Sequence changes in a nanobody against a uS7 domain protein

The target is small ribosomal subunit protein uS7 domain-containing protein.

Target sequence: MEFVEEAFKIIEKKTKENPIKVFVKAIENAAPREEVVSIEYGGARYPKAVECAPQRRIDLALRYFVQGAYHSCFNKKKSFAESLAEEIINAYNLNKNSFAITKKLELERQADSAR

Starting nanobody, numbered sequentially rather than by an antibody scheme: DVQLVESGGGVVQPGGSLRLSCVASGYTSGLLFMGWYRQAPGKEREKVAHIGDDGTILYADSAKGRFTISRDESKNTVYLQMNSLRPEDTAAYYCRAISVRRLRAYWGQGTLVTVSS

Predicted starting complex, target first:
Amino acid sequence: MEFVEEAFKIIEKKTKENPIKVFVKAIENAAPREEVVSIEYGGARYPKAVECAPQRRIDLALRYFVQGAYHSCFNKKKSFAESLAEEIINAYNLNKNSFAITKKLELERQADSAR
Amino acid sequence: DVQLVESGGGVVQPGGSLRLSCVASGYTSGLLFMGWYRQAPGKEREKVAHIGDDGTILYADSAKGRFTISRDESKNTVYLQMNSLRPEDTAAYYCRAISVRRLRAYWGQGTLVTVSS
């Protein structure tokens, strides 16, 4: 069973909105614009802020949704699909309980410091 | 597509050890989490352990202290070292991988572990 399909049903039930609309907005909210990479000059490594490519921004947001959902439901009664739906809804609402929102803010703060 | 192939199952006595392997092949880019599930006869499939590409490792309570999951990214392989095996560990063990880019989970065919005297 596709866990994404089950999560979308939960999102629609809880929000009374089109789950695809909710999902796309959640990605937009959780996708970082910048990140830090290590670059090497003269045998030394330095942090450098770089802009995330559009596909990587989407990949990072999706990664955070899945990570947050797994952490929330592992060894608990809550299903993965339910945890994923909650994570997406929280990101949609810019709720700081979203793992993805927290990780995005952390990543962008690190990039600001490496500028 | 991703193909997952498990190996390392077999018959062991209580207290014994086995090391399961799961090799991923095909379109393996974007595999975020890999892990192990098991299904004993007449029971629902249950989580055992998983490992993320960020180094996060999670174990089910039944596996803690006895099982160790590890990942060899150079070979696209995940291992489950199972020690101090008990008869209740008897099950088919399945590898699972999640692709973020495909938004899909993939399952292996399973490898049978039997723990009996």

All structures and binding outcomes here are computed, not measured.

Round 1. T56N changes a CDR2 threonine that rests against target H71. Predicted engagement of the target is about unchanged. The asparagine hydrogen-bonds to H71, but binder D54 loses its hydrogen bond to target Q67, so the two may cancel. The starting design remains the baseline.

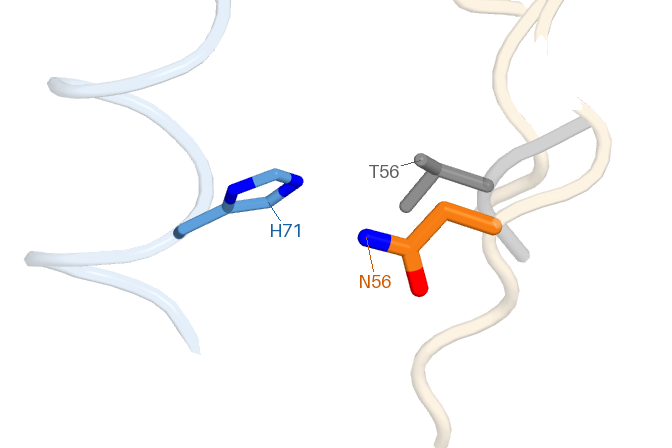
T56N beside target H71, with the old side chain gray, the new one orange and the target blue. These views use one predicted model apiece and draw its polar contacts as dashes; the discussion ignores those that don't recur across predictions.

Round 2. L32A+H50M+L58F changes three binder residues: L32 in CDR1 lies against target R63 and V66, while in CDR2, H50 touches target Y70 and F74, and L58 touches target H71 and F74. The predicted effect is strongly favorable, and this becomes the baseline. A32 only grazes R63, M50 keeps both of the histidine's partners, and F58 spreads across target Q67, Y70, H71 and F74. A more hydrophobic CDR2 plausibly suits this aromatic patch, though this round alone cannot divide the credit.

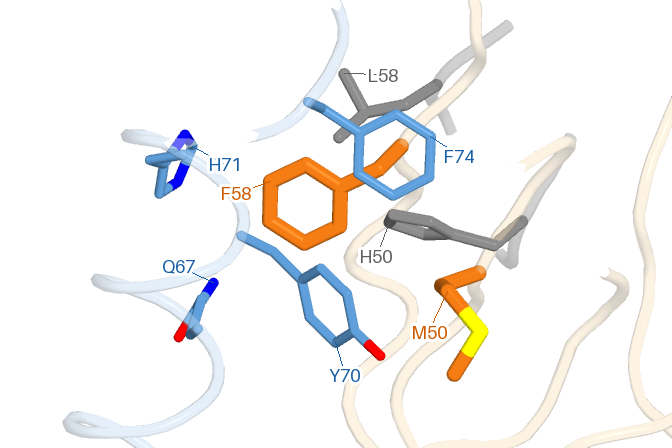
L58F and H50M with target Q67, Y70, H71 and F74.

Round 3. F33L replaces a CDR1 ring that contacts target R63, V66 and Q67. Once it is in place, the binder is predicted to bind about as before, so the baseline stays. Leucine reaches only V66, while binder D54 gains a salt bridge to target R63, which may offset the smaller footprint.

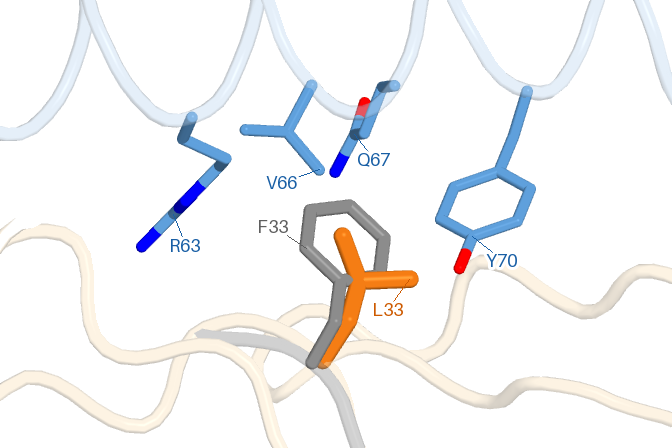
F33L with target R63, V66, Q67 and Y70.

Round 4. L103Y changes a CDR3 leucine nestled among target F3, V4, F23 and L62. With it, the modelled association deteriorates sharply, and L103 is kept. The tyrosine loses all four partners and merely brushes target V66. This hydrophobic cluster probably has trouble accommodating a larger ring with a polar hydroxyl.

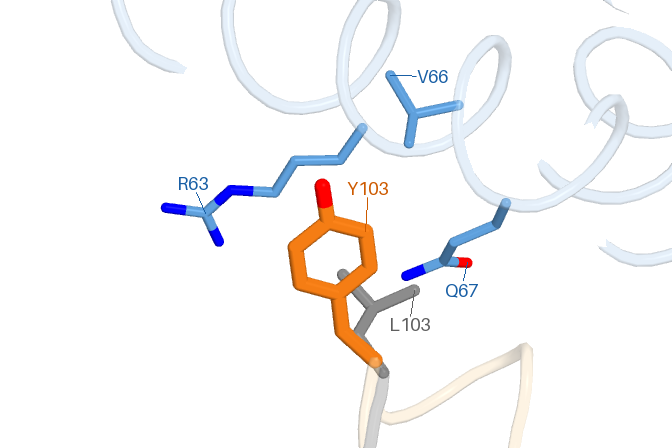
L103Y with target R63, V66 and Q67, the old binder superimposed on the new pose.

Round 5. F58L restores the original leucine in place of the binder ring covering target Q67, Y70, H71 and F74. Predicted affinity is lower than the baseline's, so F58 stays. Leucine keeps the three aromatic partners, but neither it nor binder T56 packs against Q67 any longer. This isolates a benefit of phenylalanine, likely its broad, flat surface.

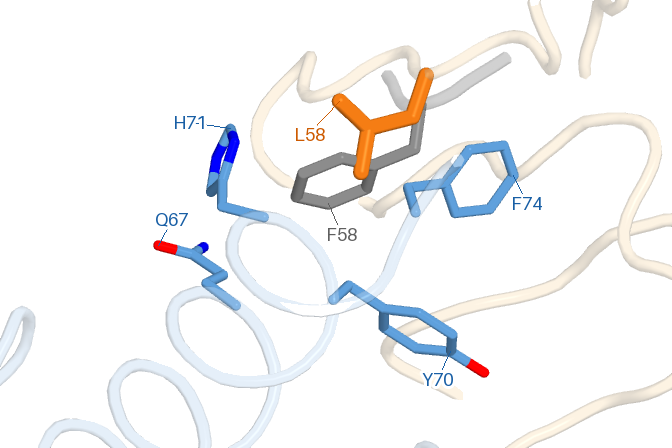
F58L with target Q67, Y70, H71 and F74.

Round 6. M50H returns histidine to the binder position where methionine lies against target Y70 and F74. Relative to the baseline, it makes the predicted interaction far weaker and is dropped. No reliable binding pose emerges, so there are no new contacts to read. Flexible, nonpolar methionine presumably fits against the two rings better than a polar imidazole does.

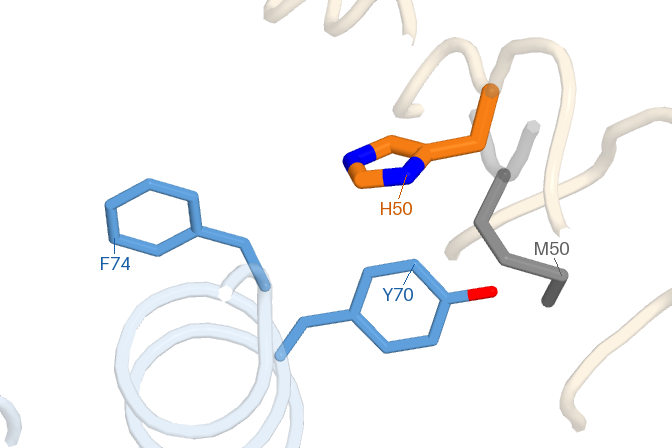
M50H with target Y70 and F74.

Round 7. F33L+F58L+L103F involves all three CDRs. Binder F33 touches target R63, V66 and Q67, binder F58 covers the aromatic patch, and binder L103 sits in the hydrophobic cluster. Computed engagement falls steeply, and the baseline stands. L33 contacts target V66 and Y70, L58 misses target Q67, and F103 trades target F3 for V66. Since F33L alone is neutral and F58L alone costs less, the ring at 103 or the combination probably adds to the damage.

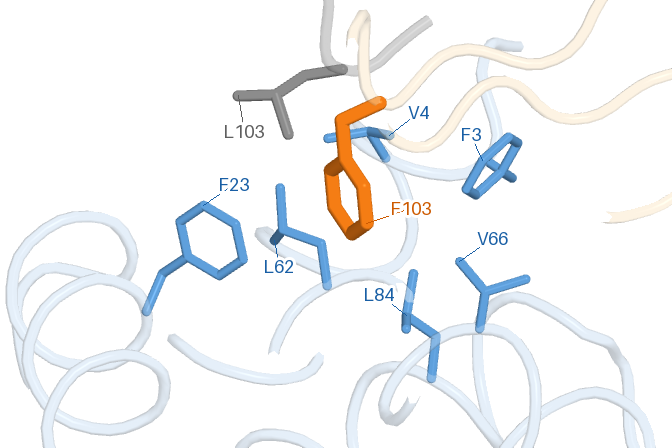
L103F with target F3, V4, F23, L62, V66 and L84.

Round 8. F58R puts a charge where the binder's phenylalanine spans target Q67, Y70, H71 and F74. The prediction is strongly unfavorable, and F58 is kept. Arginine holds on to F74 only, and a new hydrogen bond from binder K47 to the backbone of target C73 does not rescue it. Phenylalanine, leucine and arginine rank in the order of how much of the patch they cover, suggesting that packing is what counts here.

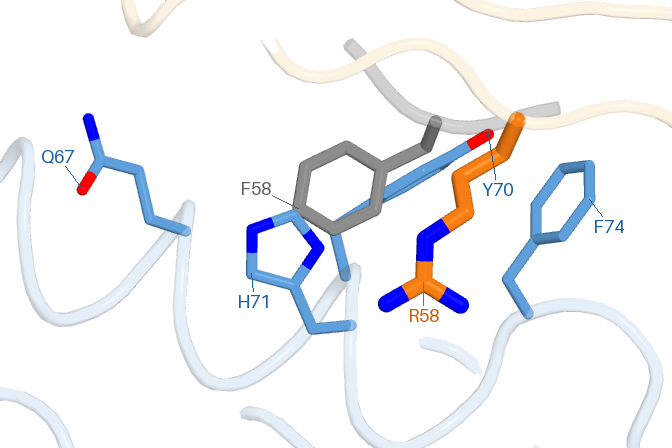
F58R with target Q67, Y70, H71 and F74.

Round 9. M50H+F58Y+R101E changes two binder residues on the aromatic patch, plus a CDR3 arginine that forms a salt bridge with target D59. Once these are in, the binder is expected to bind far more loosely, and none is kept. The model finds no dependable pose. Glutamate could repel D59, but M50H alone causes a large loss, so the other two changes cannot be judged.

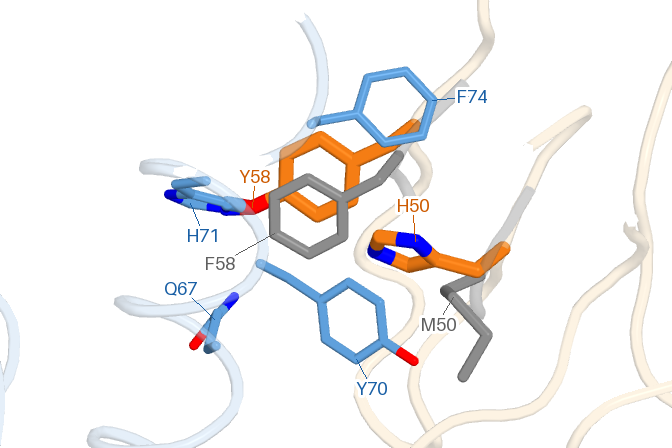
F58Y and M50H with target Q67, Y70, H71 and F74.

Round 10. A32Q lengthens a CDR1 residue that only grazes target R63. With it, the predicted association seems to hold, and the baseline keeps A32. Glutamine hydrogen-bonds to the R63 backbone and rests against target R63 and V66, while binder K47 loses target Y70 and binder T56 loses its packing with target Q67. The extra local contacts bring no net gain, so position 32 looks tolerant.

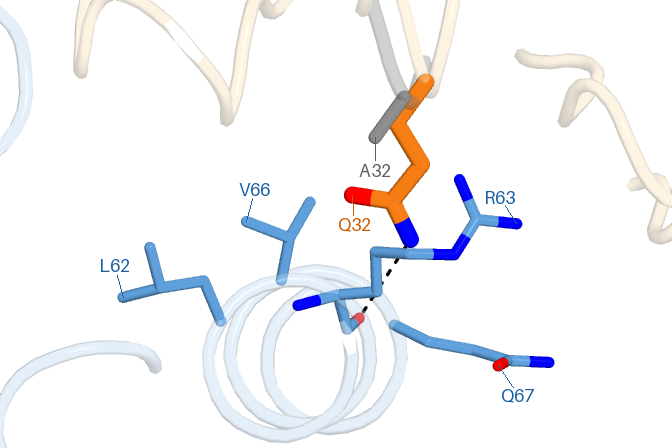
A32Q with target L62, R63, V66 and Q67.

Round 11. M50H+D53E+V100I changes the binder's methionine on target Y70 and F74, its aspartate paired with target R63, and its CDR3 valine on target L62. Computed affinity is far below the baseline's, and the set is discarded. The complex is too uncertain for contacts to be assigned. M50H could explain the whole loss, leaving the two conservative changes unresolved.

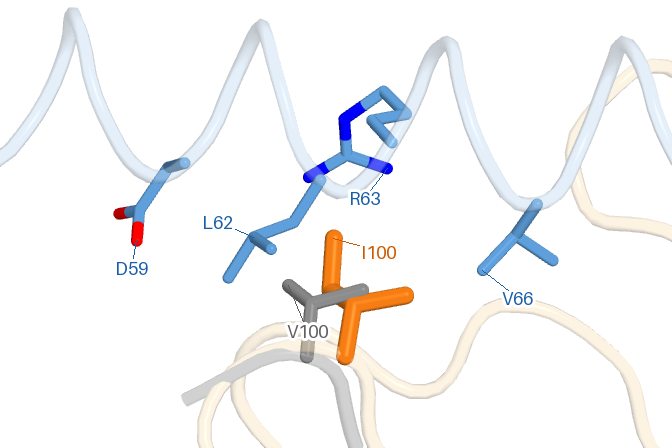
V100I with target D59, L62, R63 and V66.

Round 12. R104I replaces a CDR3 arginine in faint contact with target F3. Relative to the baseline, it makes the predicted interaction stronger and is carried forward. Isoleucine only skims target M1, E2 and F3, but neighboring binder L103 gains a main-chain hydrogen bond with F3. Side-chain contacts explain little here; replacing the long, charged arginine may help the loop settle beside the target's N-terminus.

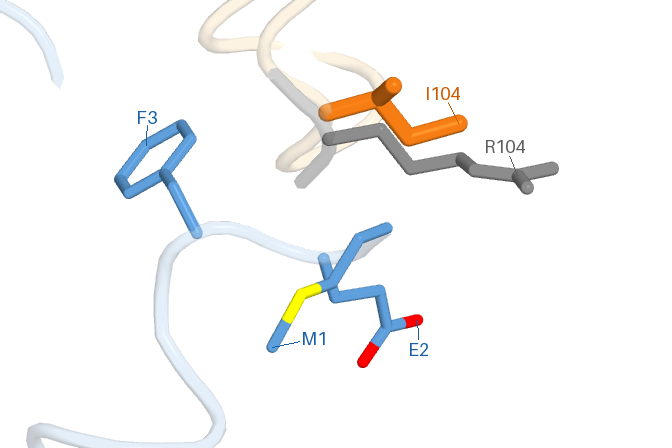
R104I with target M1, E2 and F3.

Round 13. M50H is tried on the new baseline, where the binder's methionine still meets target Y70 and F74. Predicted engagement wanes sharply, and M50 stays. Again there is no trustworthy pose, so the CDR3 gain apparently cannot make up for histidine at the aromatic patch.

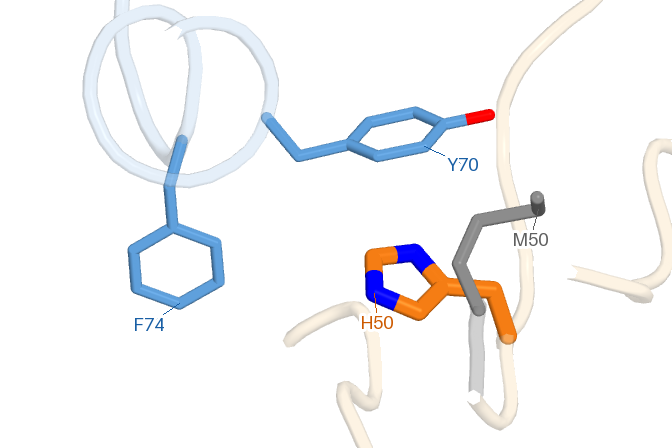
M50H beside target Y70 and F74.

Round 14. F58L is also tried on this baseline, replacing the binder ring on target Q67, Y70, H71 and F74. The computed effect is unfavorable, and F58 stays. Leucine again misses Q67, and the hydrogen bonds from binder Y37 to target Y70 and from binder D54 to target Q67 disappear. The ring may help seat the surrounding interface as well.

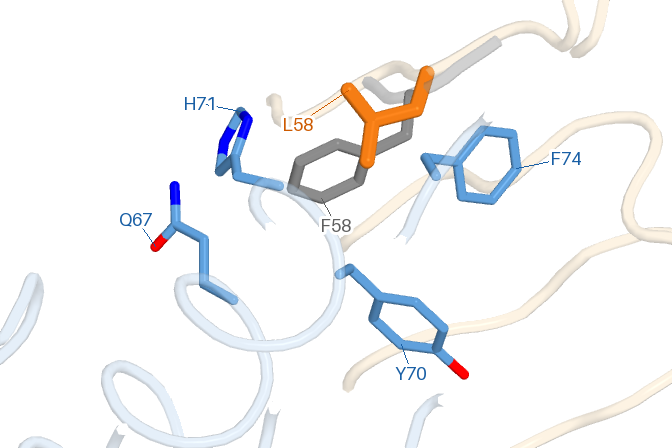
F58L beside target Q67, Y70, H71 and F74.

Round 15. T56I+L103W+A105G changes binder T56, which grazes target Q67, binder L103, which bonds to the target F3 backbone and touches target F23 and L62, and binder A105, which brushes target M1 and F3. Once these are made, the binder is predicted to bind far more loosely, and the baseline stands. No convincing pose is found. Tryptophan may be too bulky for the cluster, in line with the other rings tried at 103, but its effect is not isolated.

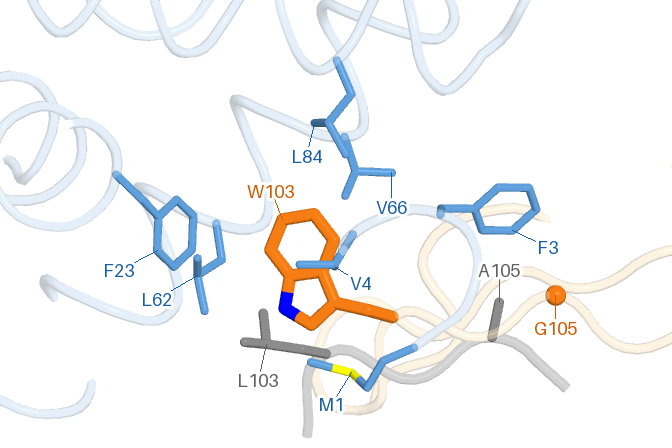
L103W and A105G with target M1, F3, V4, F23, L62, V66 and L84.

Round 16. T56P+Y59L+I104S changes binder T56 and I104, which lightly touch target Q67 and the target's N-terminus respectively, and binder Y59, whose backbone hydrogen-bonds to target N75. With these, the modelled association seems to hold, and the baseline is unchanged. P56 leans on Q67, L59 keeps the backbone bond, and S104 grazes target F3. Binder L103 loses its bond to F3 at no net cost, hinting that the gain in round 12 may owe more to removing arginine than to that bond.

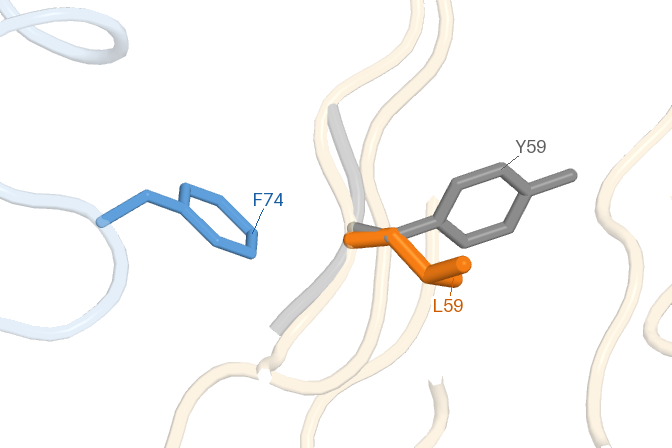
Y59L with target F74.

Round 17. A105D changes the CDR3 alanine that brushes target M1 and F3. Predicted affinity is higher than the baseline's, and the change is carried forward. D105 makes a main-chain hydrogen bond with M1 and packs against F3, while binder R96 gains a hydrogen bond to target Y70 and contact with target F80. No new salt bridge appears, so the benefit probably comes from how the loop sits.

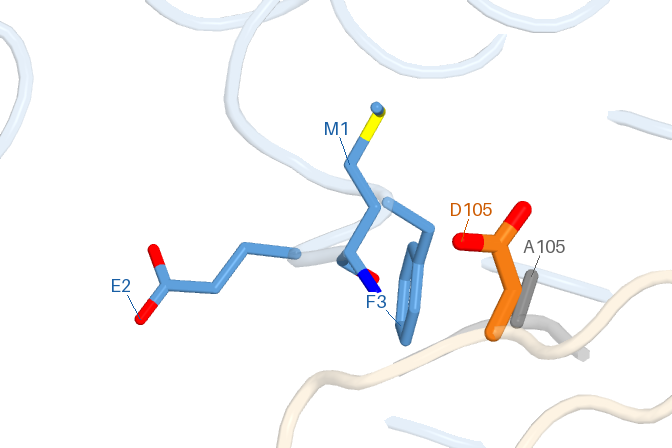
A105D with target M1, E2 and F3.

Round 18. T56L+F58R+I98M changes binder T56 near target Q67, binder F58 on the aromatic patch, and the CDR3 isoleucine that bridges target F3 and Y70. Relative to the baseline, the set makes the predicted interaction far weaker and is dropped. The binder cannot be placed with confidence. F58R is the likely cause given round 8, though the others may contribute.

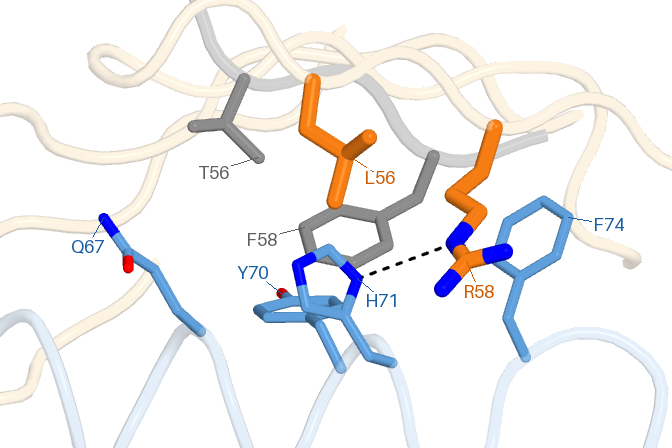
F58R and T56L with target Q67, Y70, H71 and F74.

The best design overall comes from round 17 and carries L32A+H50M+L58F+R104I+A105D. It is predicted to bind far better than the starting nanobody, with a confidently modelled interface.

Final sequence: DVQLVESGGGVVQPGGSLRLSCVASGYTSGLAFMGWYRQAPGKEREKVAMIGDDGTIFYADSAKGRFTISRDESKNTVYLQMNSLRPEDTAAYYCRAISVRRLIDYWGQGTLVTVSS

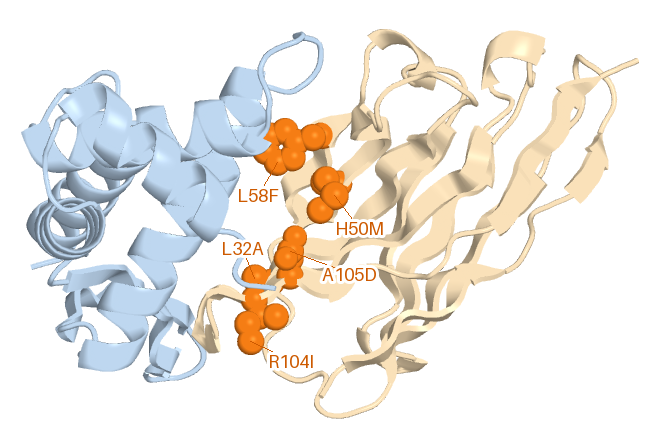
The final complex, with the target pale blue, the binder pale orange and the side chains that differ from the start as orange spheres.

The predictions most clearly favor nonpolar packing on the target's Y70, H71 and F74, supplied by methionine at binder position 50 and phenylalanine at 58. They also favor leucine at binder 103 against target F23 and L62, and a CDR3 that makes main-chain bonds to the target's N-terminus, with isoleucine preferred to arginine at 104 and aspartate to alanine at 105. Salt bridges from binder D53 to target R63 and from binder R101 to target D59 appear in both the starting and final models, though neither is tested alone. Binder positions 32, 33 and 56 tolerate the single changes tried. The predictions argue against histidine at binder 50, leucine and especially arginine at 58, and tyrosine at 103, where phenylalanine and tryptophan are also suspect but appear only in combinations.